Substitutions in a nanobody against a Bacteroidota sensor of ECF-type sigma factor

The target was a sensor of ECF-type sigma factor from Bacteroidota: MKPYLILLGLLFLSFGSYAQNTSDAKIRAIKISLITDKMKLNADQATKFWPVYNQYESEMRVIWKAKGALKNERGMTAEEIIDERQKLDERTVSIKAKYKNEFLNIISAAQLNSLYLAESEFKNILINQLKK

The starting nanobody, numbered sequentially along its chain, was: QVQLVETGGGSVQAGDSLTLSCAASERTFSIIPMGWYRQVPGKEREPVAALFWFTGSTNYADSVEGRFTISRDNAKNTMYLRMSSLKPEDTAVYYCAALAVNSDGDAATYWGQGTQVTVSS

Folding the sequences together gives this model.
Amino acid sequence: MKPYLILLGLLFLSFGSYAQNTSDAKIRAIKISLITDKMKLNADQATKFWPVYNQYESEMRVIWKAKGALKNERGMTAEEIIDERQKLDERTVSIKAKYKNEFLNIISAAQLNSLYLAESEFKNILINQLKK
Amino acid sequence: QVQLVETGGGSVQAGDSLTLSCAASERTFSIIPMGWYRQVPGKEREPVAALFWFTGSTNYADSVEGRFTISRDNAKNTMYLRMSSLKPEDTAVYYCAALAVNSDGDAATYWGQGTQVTVSS
């Protein structure tokens, strides 16, 4: 079964006054489930992995928010926006290099590659939902 | 905050069947069952069966393949391990593990307290 069909089915599970909160939790559970499956994490690895991944996501979220803020930045030239975006891309690379070392203490290199592929797959699933 | 309770353990004879249950206290969609582990005193905890929620796939240790079946009931927040054709070497404390999304939106692994399974020859 294609992952996006599973995602669509799960999105139909919740409607009502609490749906927005439960929808966010369901989308996050789907992402976590996809990552766990693609990495073949066992429970002992997962116990150590997820606290580190949560920190990694937190640092990446700062970058994503900063990139979003550039779209609304008044008084910046196009050249300044390009330069600031390049600085944020450099920080992204630095964050990934930092956490690569922490992840490799817990999981194999093959599992780390699967994590990055699963993240890309999840983003594509969400993008395809929006294009409908 | 998530508590896992294993039940169904006990003493049986070789060849018997048992079904273990792992009930989660949390009734959220964010509970993602992961699997069953077992530990013999003096040895490292070893995996027995895994359930991958997104794909629905299952994995088993070679020593239990064909004899044990992992399953889940999402409506009850319960994961099961049906054990048949039990052998004395299956004697161990059995633990369940589950992944959950906590109130901060972070993923965390939770472990049960364990249930004893004893198989007499």

All structures and changes in binding were computed, not measured.

Our model estimated that p.Phe29Ser, in CDR1, greatly diminished binding. The binder's Phe29 had made no steady target contact, yet the mutant could not be placed confidently. The ring may have supported the loop's own shape.

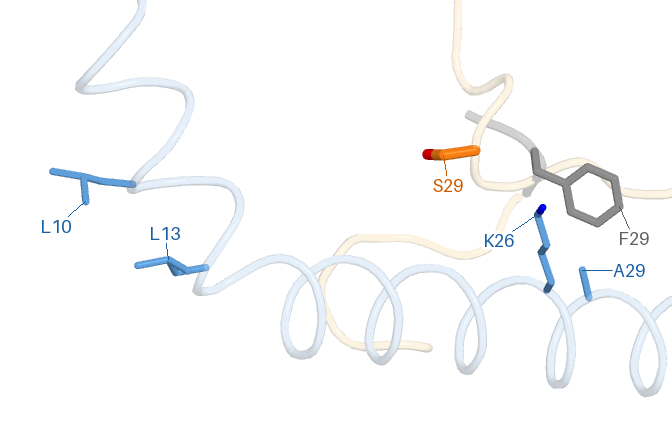
Position of p.Phe29Ser with target Leu10, Leu13, Lys26 and Ala29 (old side chain gray, new orange, target blue). Each close-up shows one of several predicted models, with close polar atoms joined by dashes; the text goes by what most predictions agree on, which may be fewer bonds.

The CDR1 mutant p.Ile32Val was predicted to bind more tightly and became the working design. Valine, one carbon smaller, kept the packing against target Ala29 and Ser33 but no longer reached target Ile32. It may have fitted the helix more comfortably, though a lost contact alone did not explain the gain.

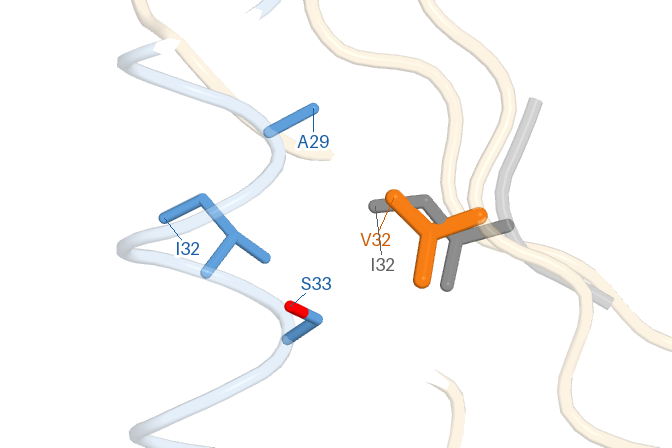
Close-up of p.Ile32Val with target Ala29, Ile32 and Ser33.

What p.Phe54His/p.Thr55Asn/p.Asp104Tyr produced was far weaker predicted binding. In CDR2, Phe54 had lain against target Ile30, Ser33, Leu34 and Asp37, and Thr55 had hydrogen-bonded to Asp37; Asp104 in CDR3 had only grazed the target. No reliable pose emerged. Polar histidine might have suited the partly hydrophobic patch poorly, but no substitution could be singled out.

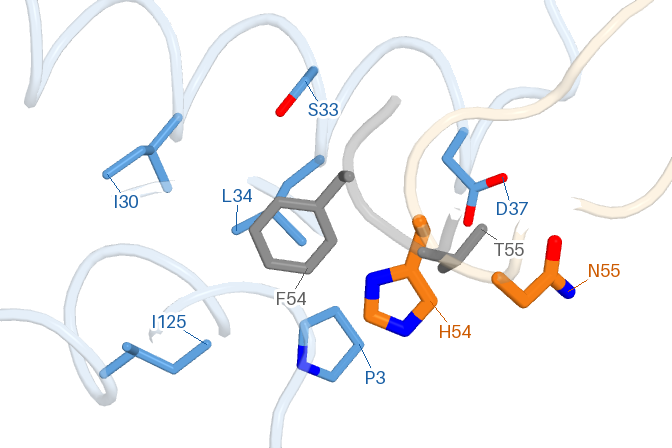
Close-up of p.Phe54His/p.Thr55Asn with target Ile30, Ser33, Leu34 and Asp37.

The p.Thr55Tyr mutant showed much poorer modelled binding. Tyrosine kept the backbone hydrogen bond to target Asp37, gave up threonine's other bond to it, packed against Leu34 and reached Glu121 with a new hydrogen bond. These reasonable-looking contacts did not account for so large a drop.

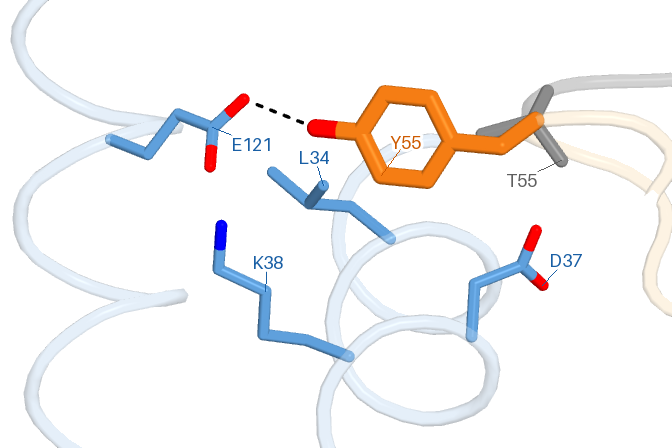
Close-up of p.Thr55Tyr with target Leu34, Asp37 and Glu121.

After p.Phe54Trp/p.Leu99Ile/p.Val101Leu, the computed interface was plausibly as stable as before. The larger Trp54 extended to target Tyr4 and Ile125. In CDR3, Ile99 added target Ile32 and Thr36 to its Trp50 contact, while Leu101 traded target Ala29 and Ile32 for Ala25. Broader packing brought no net advantage, and the working design stayed.

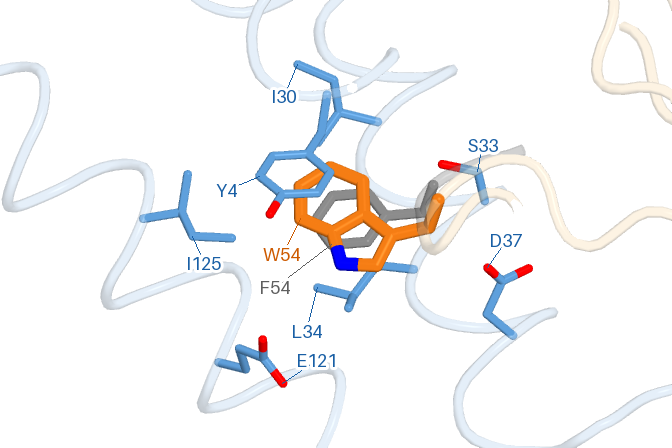
Close-up of p.Phe54Trp with target Tyr4, Ile30, Leu34, Asp37 and Ile125.

The binder with p.Phe52Ile, in CDR2, was predicted to underperform the working design badly. Phe52 had rested on target Asp37 and Lys40, and without it no dependable pose was found. A flat ring probably covered these side chains in a way that branched isoleucine could not.

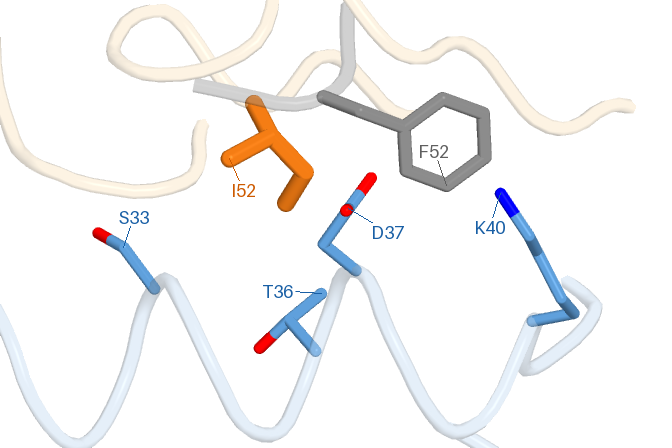
Close-up of p.Phe52Ile with target Thr36, Asp37 and Lys40.

Our model estimated that p.Phe54Leu/p.Gly105His/p.Thr109Ile sharply reduced binding. Leu54 retained only target Leu34. In CDR3, His105 kept the backbone bond to target Arg28, but Ile109, lacking a hydroxyl, lost threonine's bonds to the backbone of target Ala46 and Thr47. The salt bridge from framework Arg45 to target Asp44 also vanished, suggesting a widely loosened interface.

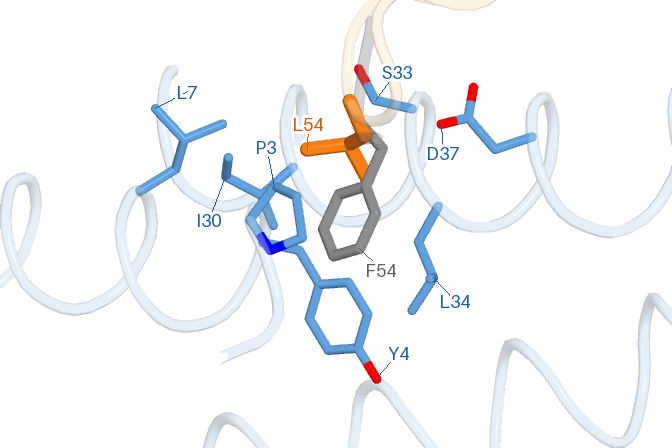
Close-up of p.Phe54Leu with target Ile30, Ser33, Leu34 and Asp37.

The p.Pro33Ser/p.Ala107Pro mutant was predicted to bind more tightly and became the working design. The binder's new Ser33, in CDR1, brushed target Thr36, where proline had made no steady contact. Pro107, in CDR3, kept alanine's packing on target Ile32 and Trp50 but lost its backbone bond to Asn54. The pose shifted, bringing binder Val32 onto target Ile32 and Thr36, and framework Tyr37 onto target Asn42. Freeing one loop while stiffening another may have helped, though neither change was tested alone.

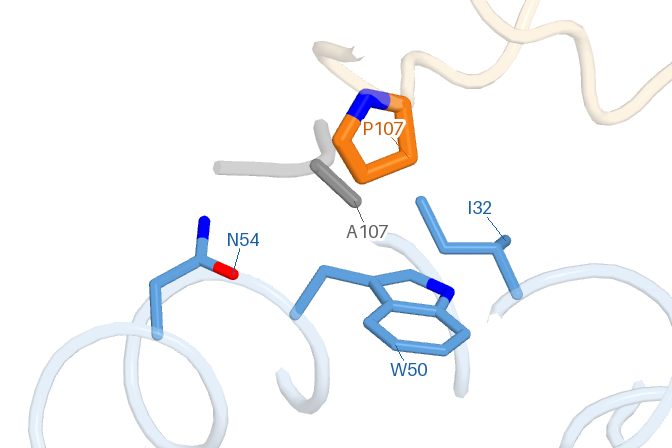
Close-up of p.Ala107Pro with target Ile32, Trp50 and Asn54.

What p.Phe54Leu/p.Thr109Val produced was essentially unaltered predicted binding, and it was not kept. Leu54 held target Ser33 and Leu34 and exchanged Asp37 for Tyr4, while binder Thr55 lost its backbone bond to Asp37. Val109 added target Ala46 to Ala43. In this pose Thr109 had only been packing, which might explain why its hydroxyl was dispensable.

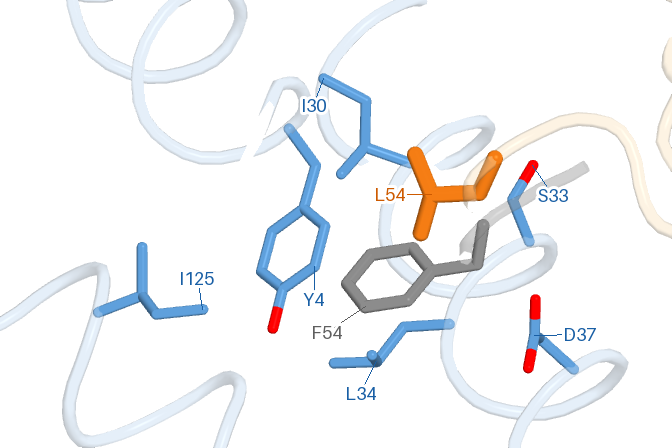
Close-up of p.Phe54Leu with target Tyr4, Ser33, Leu34 and Asp37.

The p.Ser33Trp/p.Asp104Thr mutant showed far poorer computed binding. The two binder residues had only skimmed target Thr36 and Ala25, respectively, yet replacing them left no trustworthy pose. Tryptophan may have been too bulky for the space, although the lost charge could also have mattered.

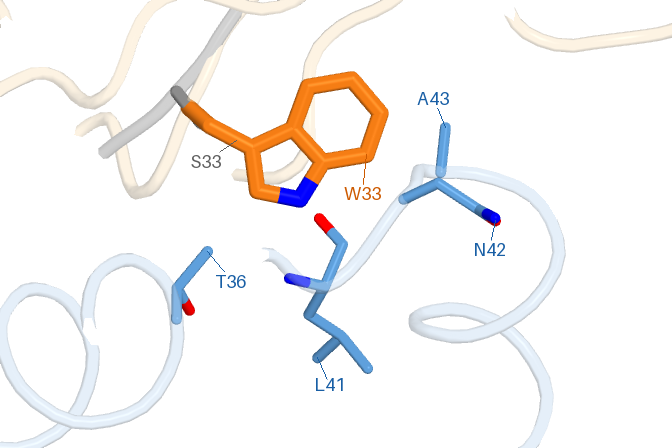
Close-up of p.Ser33Trp, overlaid on the earlier pose, with target Thr36, Leu41, Asn42 and Ala43.

After p.Phe54Glu/p.Thr109Val, the modelled interface was plausibly much less stable. Glu54 left target Ser33, Leu34 and Asp37 and merely grazed Lys26, while Val109 moved to target Ala46 and Thr47. The shifted binder lost its salt bridge to Asp44. Since Val109 had been tolerated alongside Leu54, glutamate was the likely cause, bringing negative charge to a patch bordered by acidic Asp37.

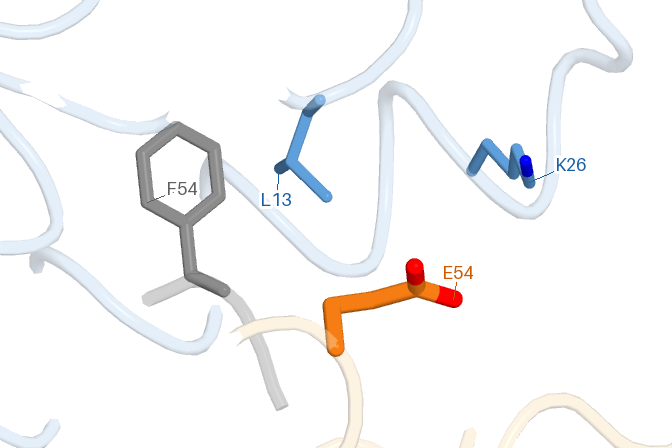
Close-up of p.Phe54Glu, with the old binder overlaid on the new pose, beside target Leu13 and Lys26.

The binder with p.Ser57Gly/p.Ala97Leu was predicted to fall far short of the working design. Ser57, in CDR2, had hydrogen-bonded to target Asp37 and Lys40, and Ala97, at the base of CDR3, had lightly touched target Ala43. Neither replacement made steady contact, the pose moved, and the Asp44 salt bridge broke. The missing hydroxyl or the added bulk could have been responsible.

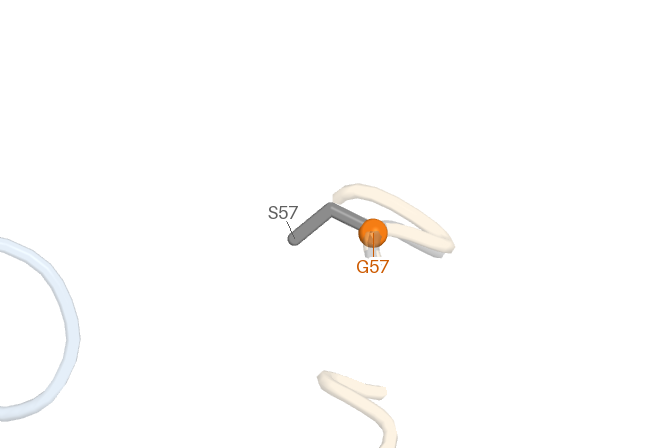
Close-up of p.Ser57Gly, with the old binder overlaid on the new pose and no target residue near enough to draw.

Our model estimated that p.Ser30His/p.Val101Met/p.Pro107Ala greatly weakened binding. His30, in CDR1, packed on target Ala25, whereas serine had brushed Ala29. Met101 traded target Ile32 for Arg28, and Ala107 regained the bond to target Asn54 but also let go of Ile32. In the altered pose, framework Tyr37 lost its bond to the backbone of target Ala43. Compact side chains may have seated CDR3 better, but the effects were inseparable.

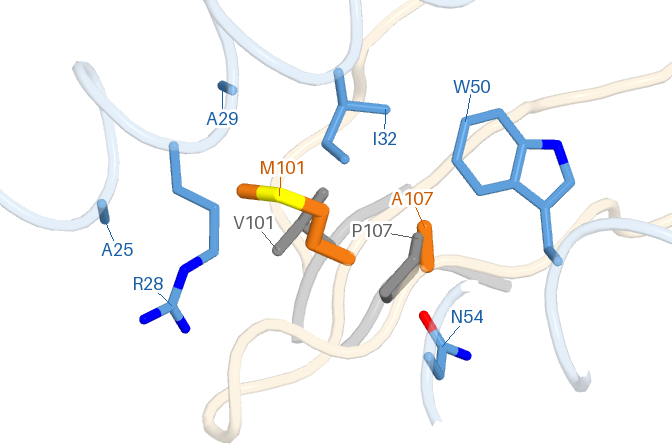
Close-up of p.Val101Met/p.Pro107Ala, with the old binder overlaid on the new pose, beside target Arg28, Ile32, Trp50 and Asn54.

The p.Ser30His/p.Phe52Ser/p.Pro107Phe mutant was predicted to bind far less tightly. It could not be positioned with confidence. Ser52 removed the ring covering target Thr36, Asp37 and Lys40, and Phe107 added bulk where proline had met target Ile32 and Trp50. Either could have hurt, as could His30.

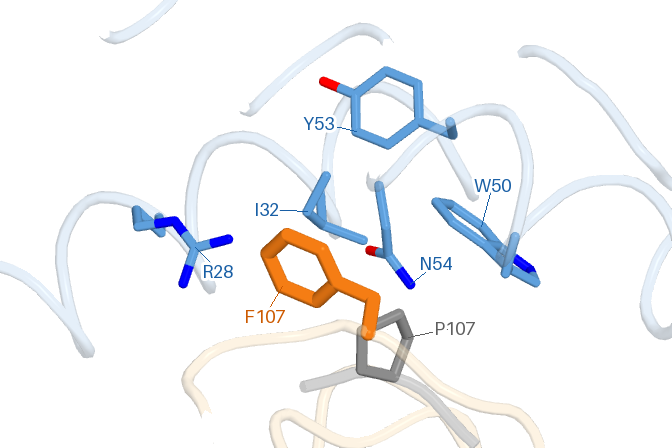
Close-up of p.Pro107Phe with target Ile32, Trp50 and Asn54.

What p.Phe52Tyr produced was about the same predicted binding. The ring still covered target Thr36, Asp37 and Lys40, and tyrosine added hydrogen bonds to the backbone of Lys40 and Leu41. These may only have repaid the cost of taking a hydroxyl out of water. The working design was unchanged.

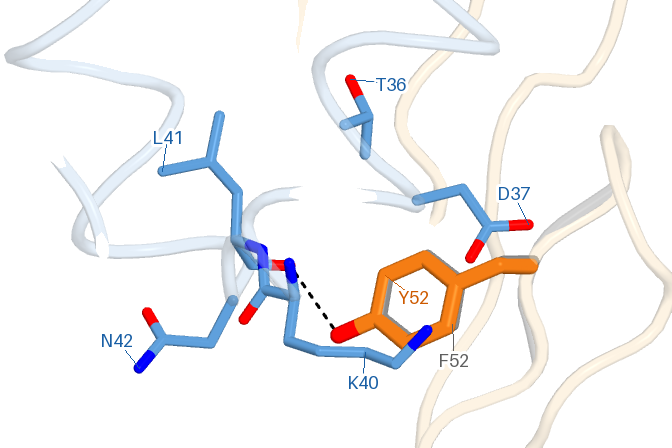
Close-up of p.Phe52Tyr with target Thr36, Asp37, Lys40 and Leu41.

The p.Phe52Tyr/p.Thr55Tyr/p.Leu99Ile mutant showed better predicted binding and was adopted. Tyr52 again bonded to the target's Lys40 and Leu41 backbone, Tyr55 packed on target Leu34 and bonded to Glu121, and Ile99 moved from target Thr36 and Trp50 to Ala43 and Ala46. Binder Phe54 regained a backbone bond to target Asp37. Tyr55 alone had been very unfavorable in an earlier design, so its effect apparently depended on its surroundings, and the gain belonged to the combination.

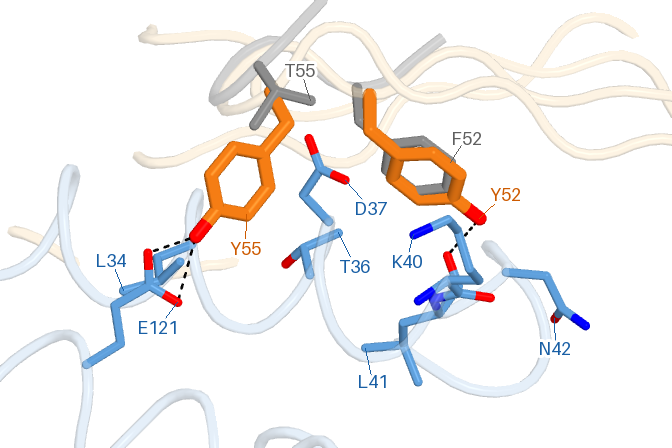
Close-up of p.Phe52Tyr/p.Thr55Tyr with target Leu34, Asp37, Lys40, Leu41 and Glu121.

This design, p.Ile32Val/p.Pro33Ser/p.Phe52Tyr/p.Thr55Tyr/p.Leu99Ile/p.Ala107Pro, was the best overall, with a confidently modelled interface and far better predicted binding than the start: QVQLVETGGGSVQAGDSLTLSCAASERTFSIVSMGWYRQVPGKEREPVAALYWFYGSTNYADSVEGRFTISRDNAKNTMYLRMSSLKPEDTAVYYCAAIAVNSDGDPATYWGQGTQVTVSS

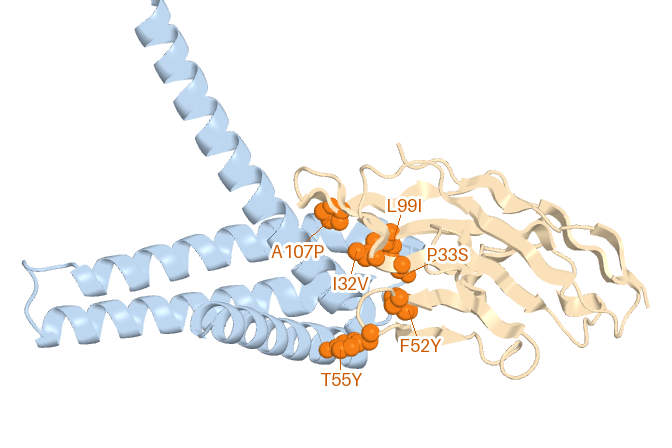
The final complex, with the target pale blue, the binder pale orange and the changed side chains as orange spheres.

The predictions favored a CDR2 gathered around target Asp37 and Lys40, with an aromatic ring at binder position 52, a hydrophobic residue at 54 and serine retained at 57. Tyr55, reaching target Glu121, was favored only in the design that also carried Tyr52 and Ile99. Compact nonpolar side chains suited the helical surfaces: binder Val32 against target Ser33 and Thr36, Val101 and Pro107 around target Ala29, Ile32 and Trp50, and Ile99 against target Ala43 and Ala46. The framework contributed too, with Tyr37 and Trp111 on target Ala43 and Arg45 paired with target Asp44.

The predictions argued against removing the binder's rings at 29 or 52 and against an acid at 54. Less certainly, because other substitutions accompanied them, they disfavored bulky residues at binder positions 33, 97 and 107.